Antibody substitutions against a Streptomyces helix-turn-helix regulator

The target was a helix-turn-helix transcriptional regulator from an unclassified Streptomyces, possibly a single domain of it: MPRTFSGPALRTARRSAGLTVPELAAAVGRSQWTIYRTEQGRVPVPVDLADALAEAVNVQLEALLYADPLAVVA

The starting antibody Fv, numbered sequentially along each chain, was: VH: QVQLQQSGPELVRPGVSVKISCKGSGYTFTSFLMHWVKQSHAKSLEWIGVFFDKNARTNYNQKFKGRATMTVDKSSSTAYMELARLTSEDSAIYYCARKETSDNYFTPKEYWGQGTSVTVSS VL: DIVLTQSPASLAVSLGQRATISCRASESLNEDGENVYNWFQQKPGQPPKLLISAPSGRISGVPARFIGSGSGTDFSLNIHPVEEDDTAMYFCQQIQQFPYTFGGGTKLEIK

Folding the sequences together gives this model.
């Protein structure tokens, strides 16, 4: 099954990177509403946006996905 | 009371660069995004890019990438945008626009400089 | 790039009537049931001034007679009743994705 993007993991990673929602939005070239809704888990996240988000918050993409039963949460 | 004061008009020849300043005053909190916008004499508006005060990160409109350079001198509270290799198509008014970056994105605040006229004579 | 097409290019309206300015986006600006766009006013000799930032609404200090509406790709700014002070250029803007883009502008005059 495809792994699902974790809005809560993104929020945690963003805050750890010291970024506000408007700052993350500008870093990935999207609206702050996109970031807000993404963190709430209310919208699908395309792969290219997911990659840009991971880069912007300086984590591996895997850290922003719901945990695989065999994976360690980053 | 937030104010952005831009440098004065520029009259330049083709092929040179211009560096526009945007000095901020009237507040003490530091986190912001500085946008730069071009307005040609046809009134059309074009976004040049954004500079992140927090970490000096930049994102440029691809149309201006490689010609425009945005910087900030924090000690003087002054943002700069330098545009290289000017042509007559670059004759325009250039604005700086400061966007507040607090987590409260439900009440956006945005402050604009008065604009800097650049005229590229042939 | 997301293209914004404004219409009309210019508009003359009598005091007290309704002015309607349209903006059409080349892609939907709907984000999870909310429409995300900006409207700017620019008076002669001044920088643009943000009037409306949807979905949040009118910016503080902007009169209630300025109303933004629309969905998907079609948005409008309604000004009712129109006052002398409303003579300006008006621009829509999308901030959904880089590069941020503006509509071509609409000149509103009071006749």
């Amino acid at each position: 099954m495809p792994r699902t993007f974790s809005g809560p993991a993104l929020r945690t990673a963003r805050r750890s990177a010291g970024l506000t929602v408007p700052e993350l939005a500008a870093a990935v070239g999207r609206s702050q509403w996109t970031i807000y809704r993404t963190e709430q888990g209310r919208v699908p996240v395309p792969v290219d946006l997911a990659d840009a988000l991971a880069e912007a918050v300086n984590v591996q993409l895997e850290a922003l996905l719901y945990a695989d039963p065999l994976a360690v949460v980053a | 009371q937030v104010q952005l004061q831009q440098s004065g008009p520029e009259l330049v020849r083709p092929g040179v660069s211009v560096k526009i300043s945007c000095k901020g005053s009237g507040y003490t909190f530091t986190s912001f995004l500085m946008h730069w916008v071009k307005q040609s004499h046809a009134k059309s508006l074009e976004w040049i890019g954004v500079f992140f005060d927090k970490n000096a990160r930049t994102n440029y409109n691809q149309k201006f990438k490689g010609r425009a350079t945005m910087t900030v001198d924090k000690s003087s509270s002054t943002a700069y945008m330098e545009l290289a290799r000017l042509t007559s198509e670059d004759s325009a008014i250039y604005y700086c626009a400061r966007k507040e970056t607090s987590d409260n994105y439900f009440t956006p605040k945005e402050y604009w400089g008065q604009g800097t006229s650049v005229t590229v004579s042939s | 790039d997301i293209v914004l097409t404004q219409s009309p290019a210019s508009l003359a309206v009598s005091l007290g009537q309704r002015a309607t300015i349209s903006c059409r986006a080349s892609e939907s600006l709907n984000e999870d049931g909310e429409n995300v766009y900006n409207w700017f006013q620019q008076k002669p000799g001044q920088p643009p001034k943000l009037l409306i930032s949807a979905p949040s609404g009118r910016i503080s200090g902007v009169p209630a007679r300025f109303i933004g509406s629309g969905s998907g790709t079609d948005f409008s700014l309604n000004i009712h009743p129109v006052e002398e002070d409303d003579t300006a250029m008006y621009f829509c803007q999308q901030i959904q994705q880089f590069p941020y883009t503006f509509g071509g502008g609409t000149k509103l005059e009071i006749k």

All structures and binding effects described here were computed, not measured.

Step 1. Heavy-chain F52K was paired with light-chain Y100L. Phe52 had rested on target Glu23, Ala26 and Ala27, while Tyr100 had grazed target Ala26 and Arg30. Predicted affinity was far lower. No reliable pose emerged, though lysine's charge plausibly suited the alanine patch poorly.

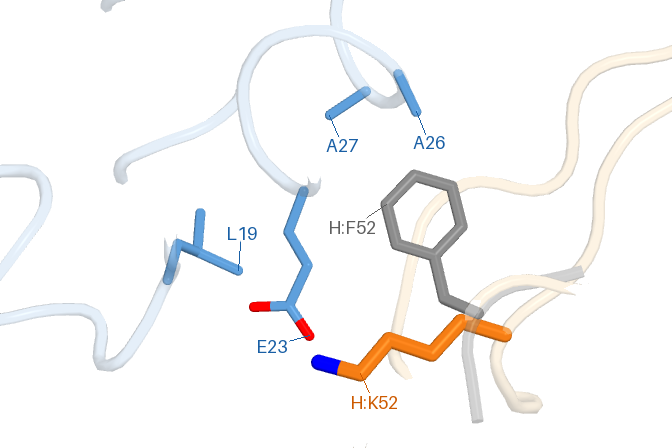
Heavy-chain F52K is overlaid on the earlier pose near target Leu19, Glu23, Ala26 and Ala27, with the old side chain gray, the new one orange and the target blue. Throughout, dashed lines are the polar contacts of just the one model drawn; only those that persist from model to model count as bonds in the text.

Step 2. Heavy-chain P108L accompanied light-chain D32L and F98T. Pro108 had lacked steady contacts, Asp32 had formed salt bridges with target Arg37 and Arg42, and Phe98 had covered target Ala26 and Gly29. The set was predicted to improve binding and became the template. Leu108 brushed target Gln32, Thr98 lay on target Gly29, and Leu32 packed against target Arg37 and Val43. Nonpolar packing may have replaced the ion pairs, although no substitution was isolated.

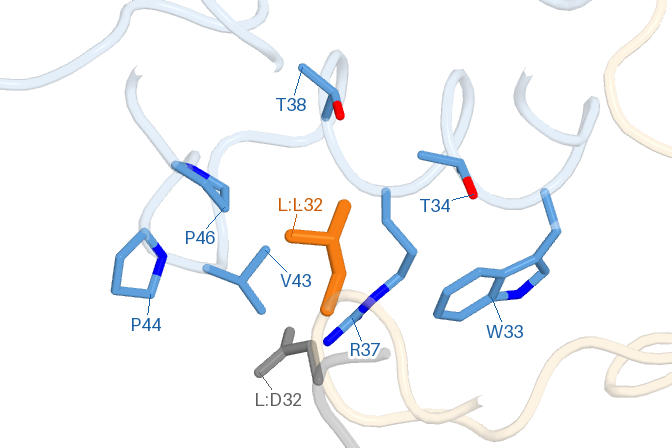
Light-chain D32L is shown near target Arg37 and Val43, with the old binder overlaid on the new pose.

Step 3. Heavy-chain N59G and D103F came next. Asn59 had hydrogen-bonded to the backbone of target Ala26; Asp103 had paired with target Arg14 and Arg15 and contacted Thr20 and Val21. Together they were expected to reduce affinity sharply. Neither replacement held a steady contact, probably because glycine lacks a side chain and phenylalanine cannot balance arginine's charge.

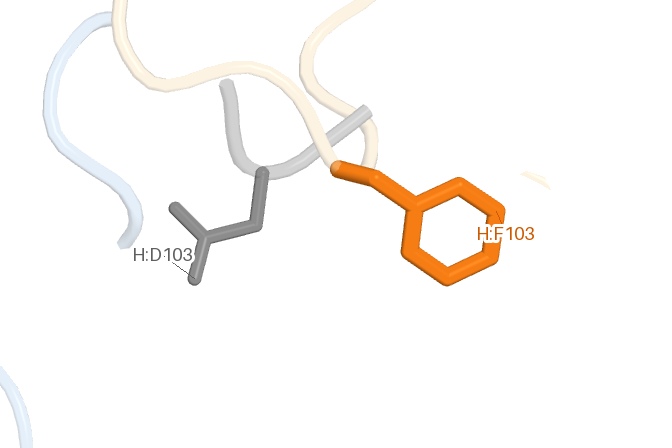
Heavy-chain D103F is shown with the old binder overlaid on the new pose and no target residue close enough to draw.

Step 4. Heavy-chain K99E and E100D joined light-chain V36P. Lys99 had made no steady contact, Glu100 had skimmed target Pro22, and Val36 had skimmed target Ser31 and Trp33. Predicted affinity was much lower. Pro36 packed on target Ser31, Glu99 made only glancing contacts and Asp100 none. Heavy-chain Asp103 and Tyr105 lost hydrogen bonds, suggesting that their loop had shifted.

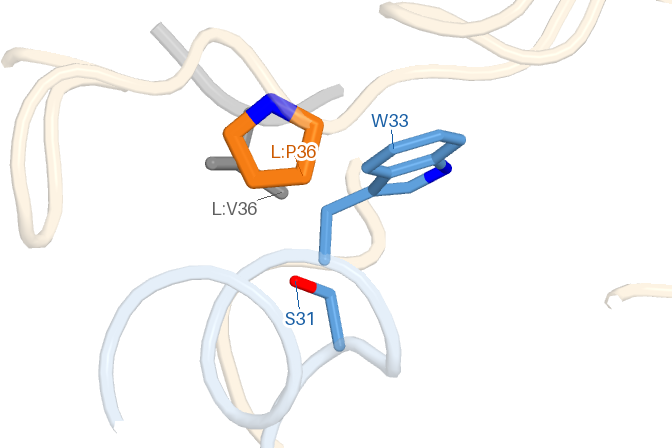
Light-chain V36P is shown beside target Ser31 and Trp33.

Step 5. Heavy-chain L33S and light-chain I95S replaced a leucine lying on target Pro22, Glu23 and Ala26 and an isoleucine lying on target Ser31. The pair was predicted to impair binding. Heavy-chain Ser33 lost contact and light-chain Ser95 only grazed the target, so serine was probably too small to fill these spaces.

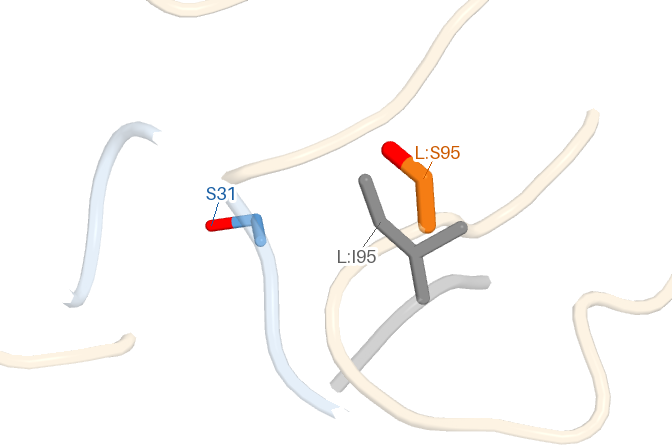
Light-chain I95S is shown beside target Ser31.

Step 6. Heavy-chain L33I and D103V altered the leucine over target Pro22, Glu23 and Ala26 and the aspartate paired with target Arg14 and Arg15. Predicted affinity was far lower. Ile33 kept target Pro22 and Glu23 but missed Ala26, and Val103 had no steady partner. As in step 3, the lost negative charge was a likely contributor.

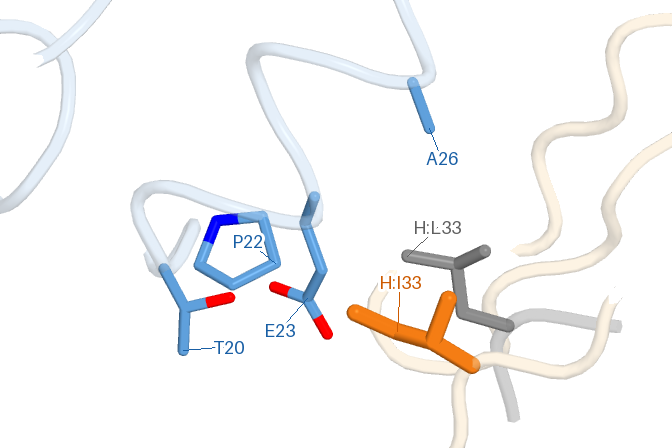
Heavy-chain L33I is shown with target Thr20, Pro22, Glu23 and Ala26.

Step 7. Heavy-chain S102L was combined with light-chain E31D and L32Y. Ser102 had grazed target Thr20 and Pro22, Glu31 had engaged target Arg30 and Thr34, and Leu32 had rested on target Arg37 and Val43. Predicted affinity was about the same, and the template stayed. Leu102 made no steady contact, Asp31 kept the salt bridge to target Arg30, and Tyr32 extended to target Thr34, Thr38 and Pro44. Losses around the heavy chain may have offset these gains.

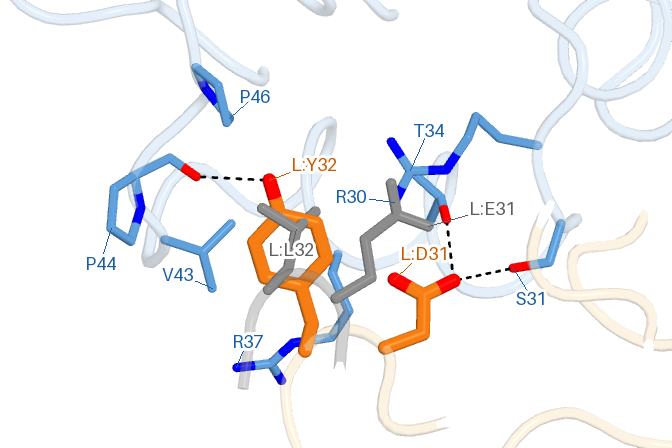
Light-chain L32Y and E31D are shown near target Arg30, Thr34, Arg37 and Val43.

Step 8. Heavy-chain R57L came with light-chain V36R. Arg57 had leaned on target Ala27, and Val36 had lightly touched target Ser31 and Trp33. The change was expected to reduce affinity. Leu57 retained target Ala27, while Arg36 packed on target Trp33 and hydrogen-bonded to Thr34. These contacts did not explain the decline, though heavy-chain contacts with target Thr20 were lost.

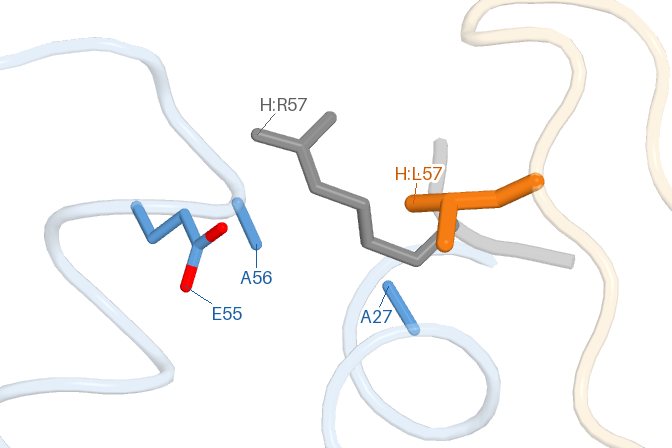
Heavy-chain R57L is shown with target Ala27, Glu55 and Ala56.

Step 9. Heavy-chain T101I was tried with light-chain L32M and S56V. Thr101 had contacted target Thr20 and Glu23, Leu32 had packed on target Arg37 and Val43, and Ser56 had brushed target Trp33. The combination was predicted to impair binding severely. Without a dependable pose, the cause remained open.

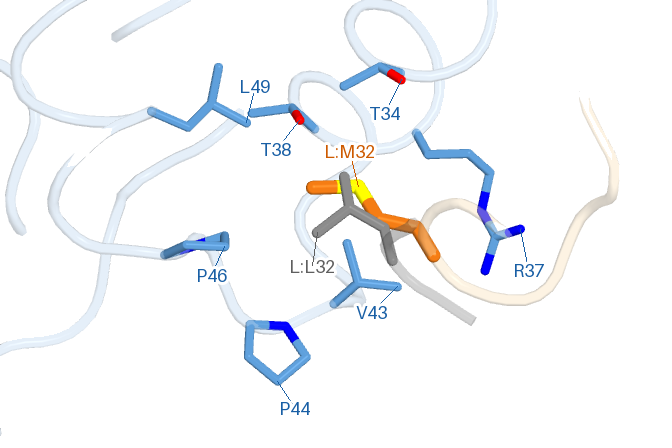
Light-chain L32M is shown near target Thr34, Arg37, Thr38 and Val43.

Step 10. Heavy-chain S102H and Y105N were introduced together. Ser102 had skimmed target Thr20 and Pro22; Tyr105 had packed on target Val21 and Tyr36 and hydrogen-bonded to Gln32 and Glu39. Predicted affinity was lower. His102 grazed target Thr20 and Asn105 kept only target Val21, suggesting that the ring's broad surface was missed.

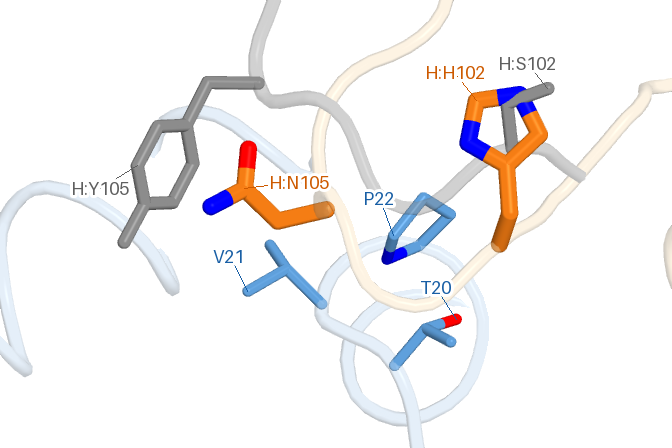
Heavy-chain Y105N and S102H are shown near target Thr20, Val21 and Pro22, with the old binder overlaid on the new pose.

Step 11. Light-chain E34Q and Y100I changed residues that had rested on target Trp33 and Gly29, respectively. They were expected to reduce affinity. Gln34 merely brushed target Arg37, and Ile100 lost contact. A flat ring may have reached the exposed backbone at glycine better than a branched side chain could.

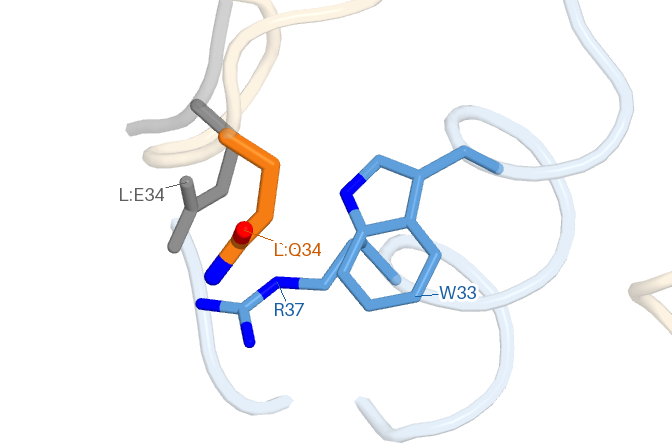
Light-chain E34Q is shown with target Trp33 and Arg37.

Step 12. The heavy chain received S31T, V50T and Y105D. Ser31 had hydrogen-bonded to target Glu23, Val50 had lacked a steady partner, and Tyr105 had spanned target Val21, Gln32, Tyr36 and Glu39. This set was predicted to impair binding. The threonines made only glancing contacts and Asp105 none, perhaps because a short acid could not replace aromatic packing.

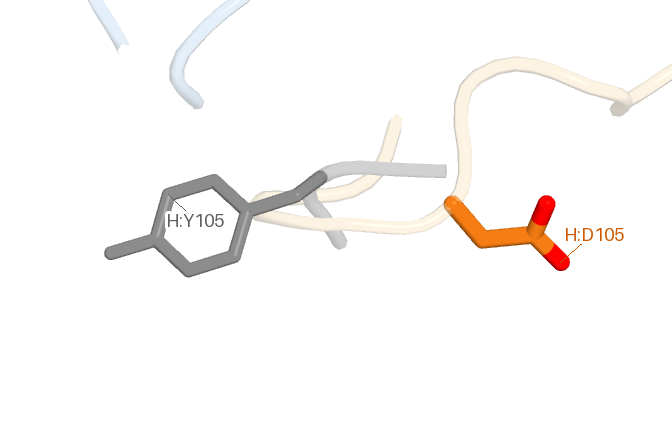
Heavy-chain Y105D is shown with the old binder overlaid on the new pose and no target residue within drawing range.

Step 13. Heavy-chain T101N accompanied light-chain E34F. Thr101 had packed on target Glu23 and bonded through its backbone to Thr20, while Glu34 had lain on target Trp33. Predicted affinity was lower. Asn101 only skimmed those partners, and Phe34 packed on target Arg37 instead. Threonine's compact shape may have fitted its site more closely.

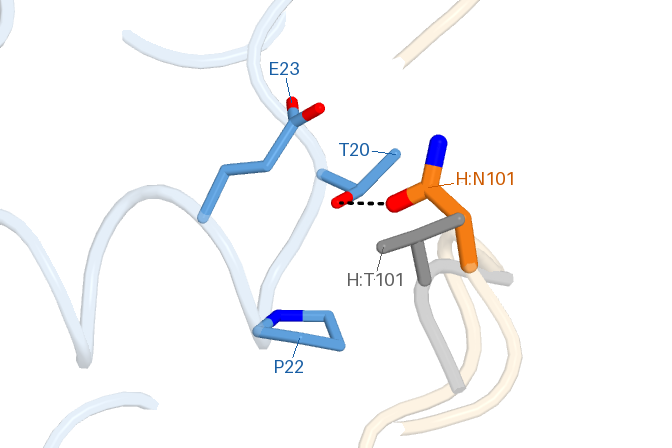
Heavy-chain T101N is shown with target Thr20, Pro22 and Glu23.

Step 14. Heavy-chain F52I and F106P replaced rings that had touched target Leu19, Glu23 and Ala27, and target Tyr36, respectively. The pair was expected to enhance affinity and became the template. Ile52 covered target Glu23, Ala26 and Ala27, while Pro106 met target Gln32, Trp33 and Tyr36. Smaller nonpolar residues may have seated more closely on these helices, though either could have driven the gain.

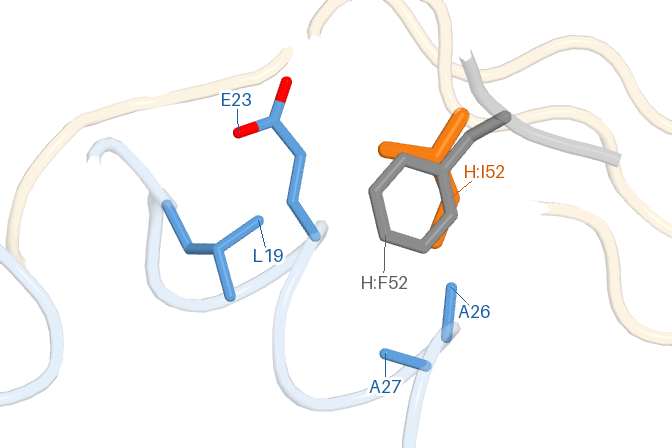
Heavy-chain F52I is shown with target Leu19, Glu23, Ala26 and Ala27.

Step 15. Heavy-chain P106Y was paired with light-chain Q96K. Pro106 had packed on target Gln32, Trp33 and Tyr36, and Gln96 had grazed target Gly29, Arg30 and Ser31. Predicted affinity was higher, so this became the template. Tyr106 only brushed target Tyr36, but the Lys96 backbone hydrogen-bonded to target Arg30, and heavy-chain Arg57 gained a salt bridge to target Glu55. The benefit may therefore have arisen away from position 106.

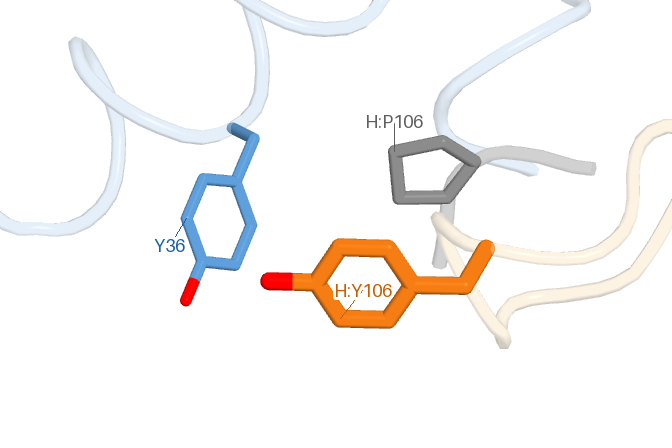
Heavy-chain P106Y is shown near target Tyr36, with the old binder overlaid on the new pose.

Step 16. Heavy-chain I52F came with light-chain L32G. Ile52 had covered target Glu23, Ala26 and Ala27, and Leu32 target Thr34, Arg37 and Val43. The substitutions were expected to reduce affinity greatly. Phe52 traded target Ala26 for Leu19, and Gly32 scarcely reached the target. Since earlier templates had accommodated Phe52, losing the leucine was the likelier cause.

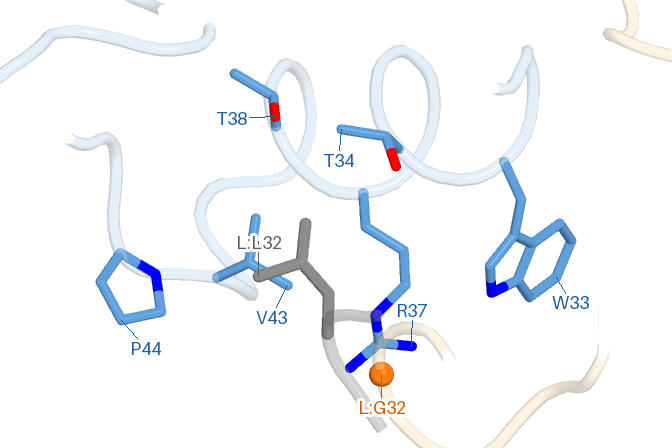
Light-chain L32G is shown near target Thr34, Arg37 and Val43.

Step 17. Heavy-chain L33Q, R57K and D103S were combined. Leu33 had packed on target Pro22, Glu23 and Ala26, Arg57 had engaged target Ala27, Glu55 and Ala56, and Asp103 had paired with target Arg14 and Arg15. Predicted affinity was far lower. No trustworthy pose was obtained, but the result fitted earlier losses on replacing Leu33 or Asp103.

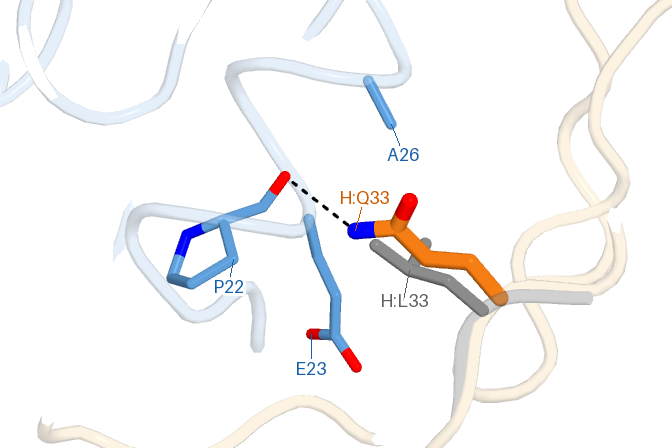
Heavy-chain L33Q is shown with target Pro22, Glu23 and Ala26.

Step 18. Heavy-chain K99T and Y105R changed a lysine hydrogen-bonded to target Gln32 and a tyrosine lying across target Gln32, Trp33 and Tyr36. They were predicted to impair binding. Arg105 kept target Trp33 and Tyr36, but neither replacement held target Gln32, which may have accounted for the decline.

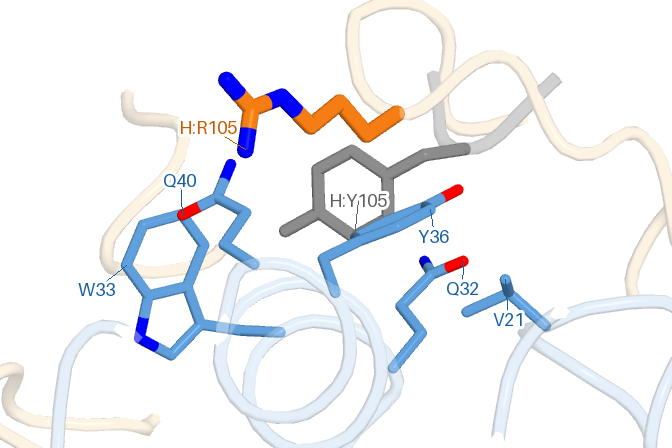
Heavy-chain Y105R is shown near target Gln32, Trp33 and Tyr36.

The best design came from step 15, with predicted affinity far higher than at the start and a confidently modelled interface. It carried heavy-chain F52I, F106Y and P108L and light-chain D32L, Q96K and F98T: VH: QVQLQQSGPELVRPGVSVKISCKGSGYTFTSFLMHWVKQSHAKSLEWIGVFIDKNARTNYNQKFKGRATMTVDKSSSTAYMELARLTSEDSAIYYCARKETSDNYYTLKEYWGQGTSVTVSS VL: DIVLTQSPASLAVSLGQRATISCRASESLNELGENVYNWFQQKPGQPPKLLISAPSGRISGVPARFIGSGSGTDFSLNIHPVEEDDTAMYFCQQIKQTPYTFGGGTKLEIK

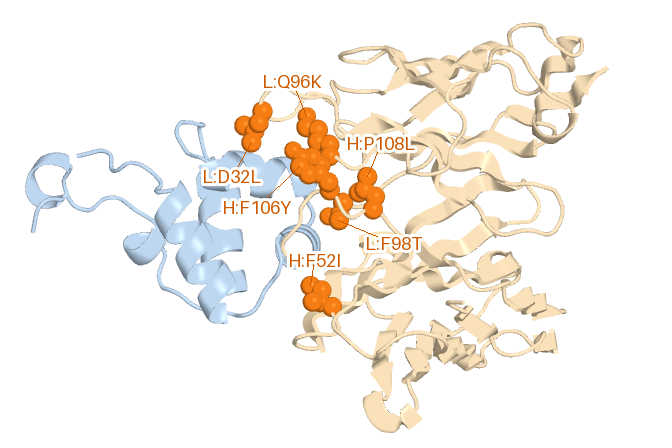
The final complex is shown with the target pale blue, the binder pale orange and the side chains that differ from the start as orange spheres.

Although substitutions were always tested in groups, the predictions favored a consistent pattern. In the heavy chain, they favored nonpolar Leu33 and Ile52 over the target helix bearing Pro22, Glu23, Ala26 and Ala27, with compact Thr101 alongside. They also favored acidic Asp103 facing target Arg14 and Arg15, aromatic Tyr105 against target Gln32, Trp33 and Tyr36, and Lys99, Asn59 and Arg57 reaching target Gln32, Ala26 and Glu55, respectively.

In the light chain, they favored an acid at position 31 for target Arg30, leucine or possibly tyrosine at 32 over target Arg37 and Val43, Glu34 and Val36 on target Trp33, and Tyr100 beside target Gly29. The changes to avoid were neutralizing heavy-chain Asp103, replacing heavy-chain Leu33 or Tyr105, placing lysine at heavy-chain 52, and shrinking light-chain 32 to glycine. Added contacts alone did not ensure higher predicted affinity.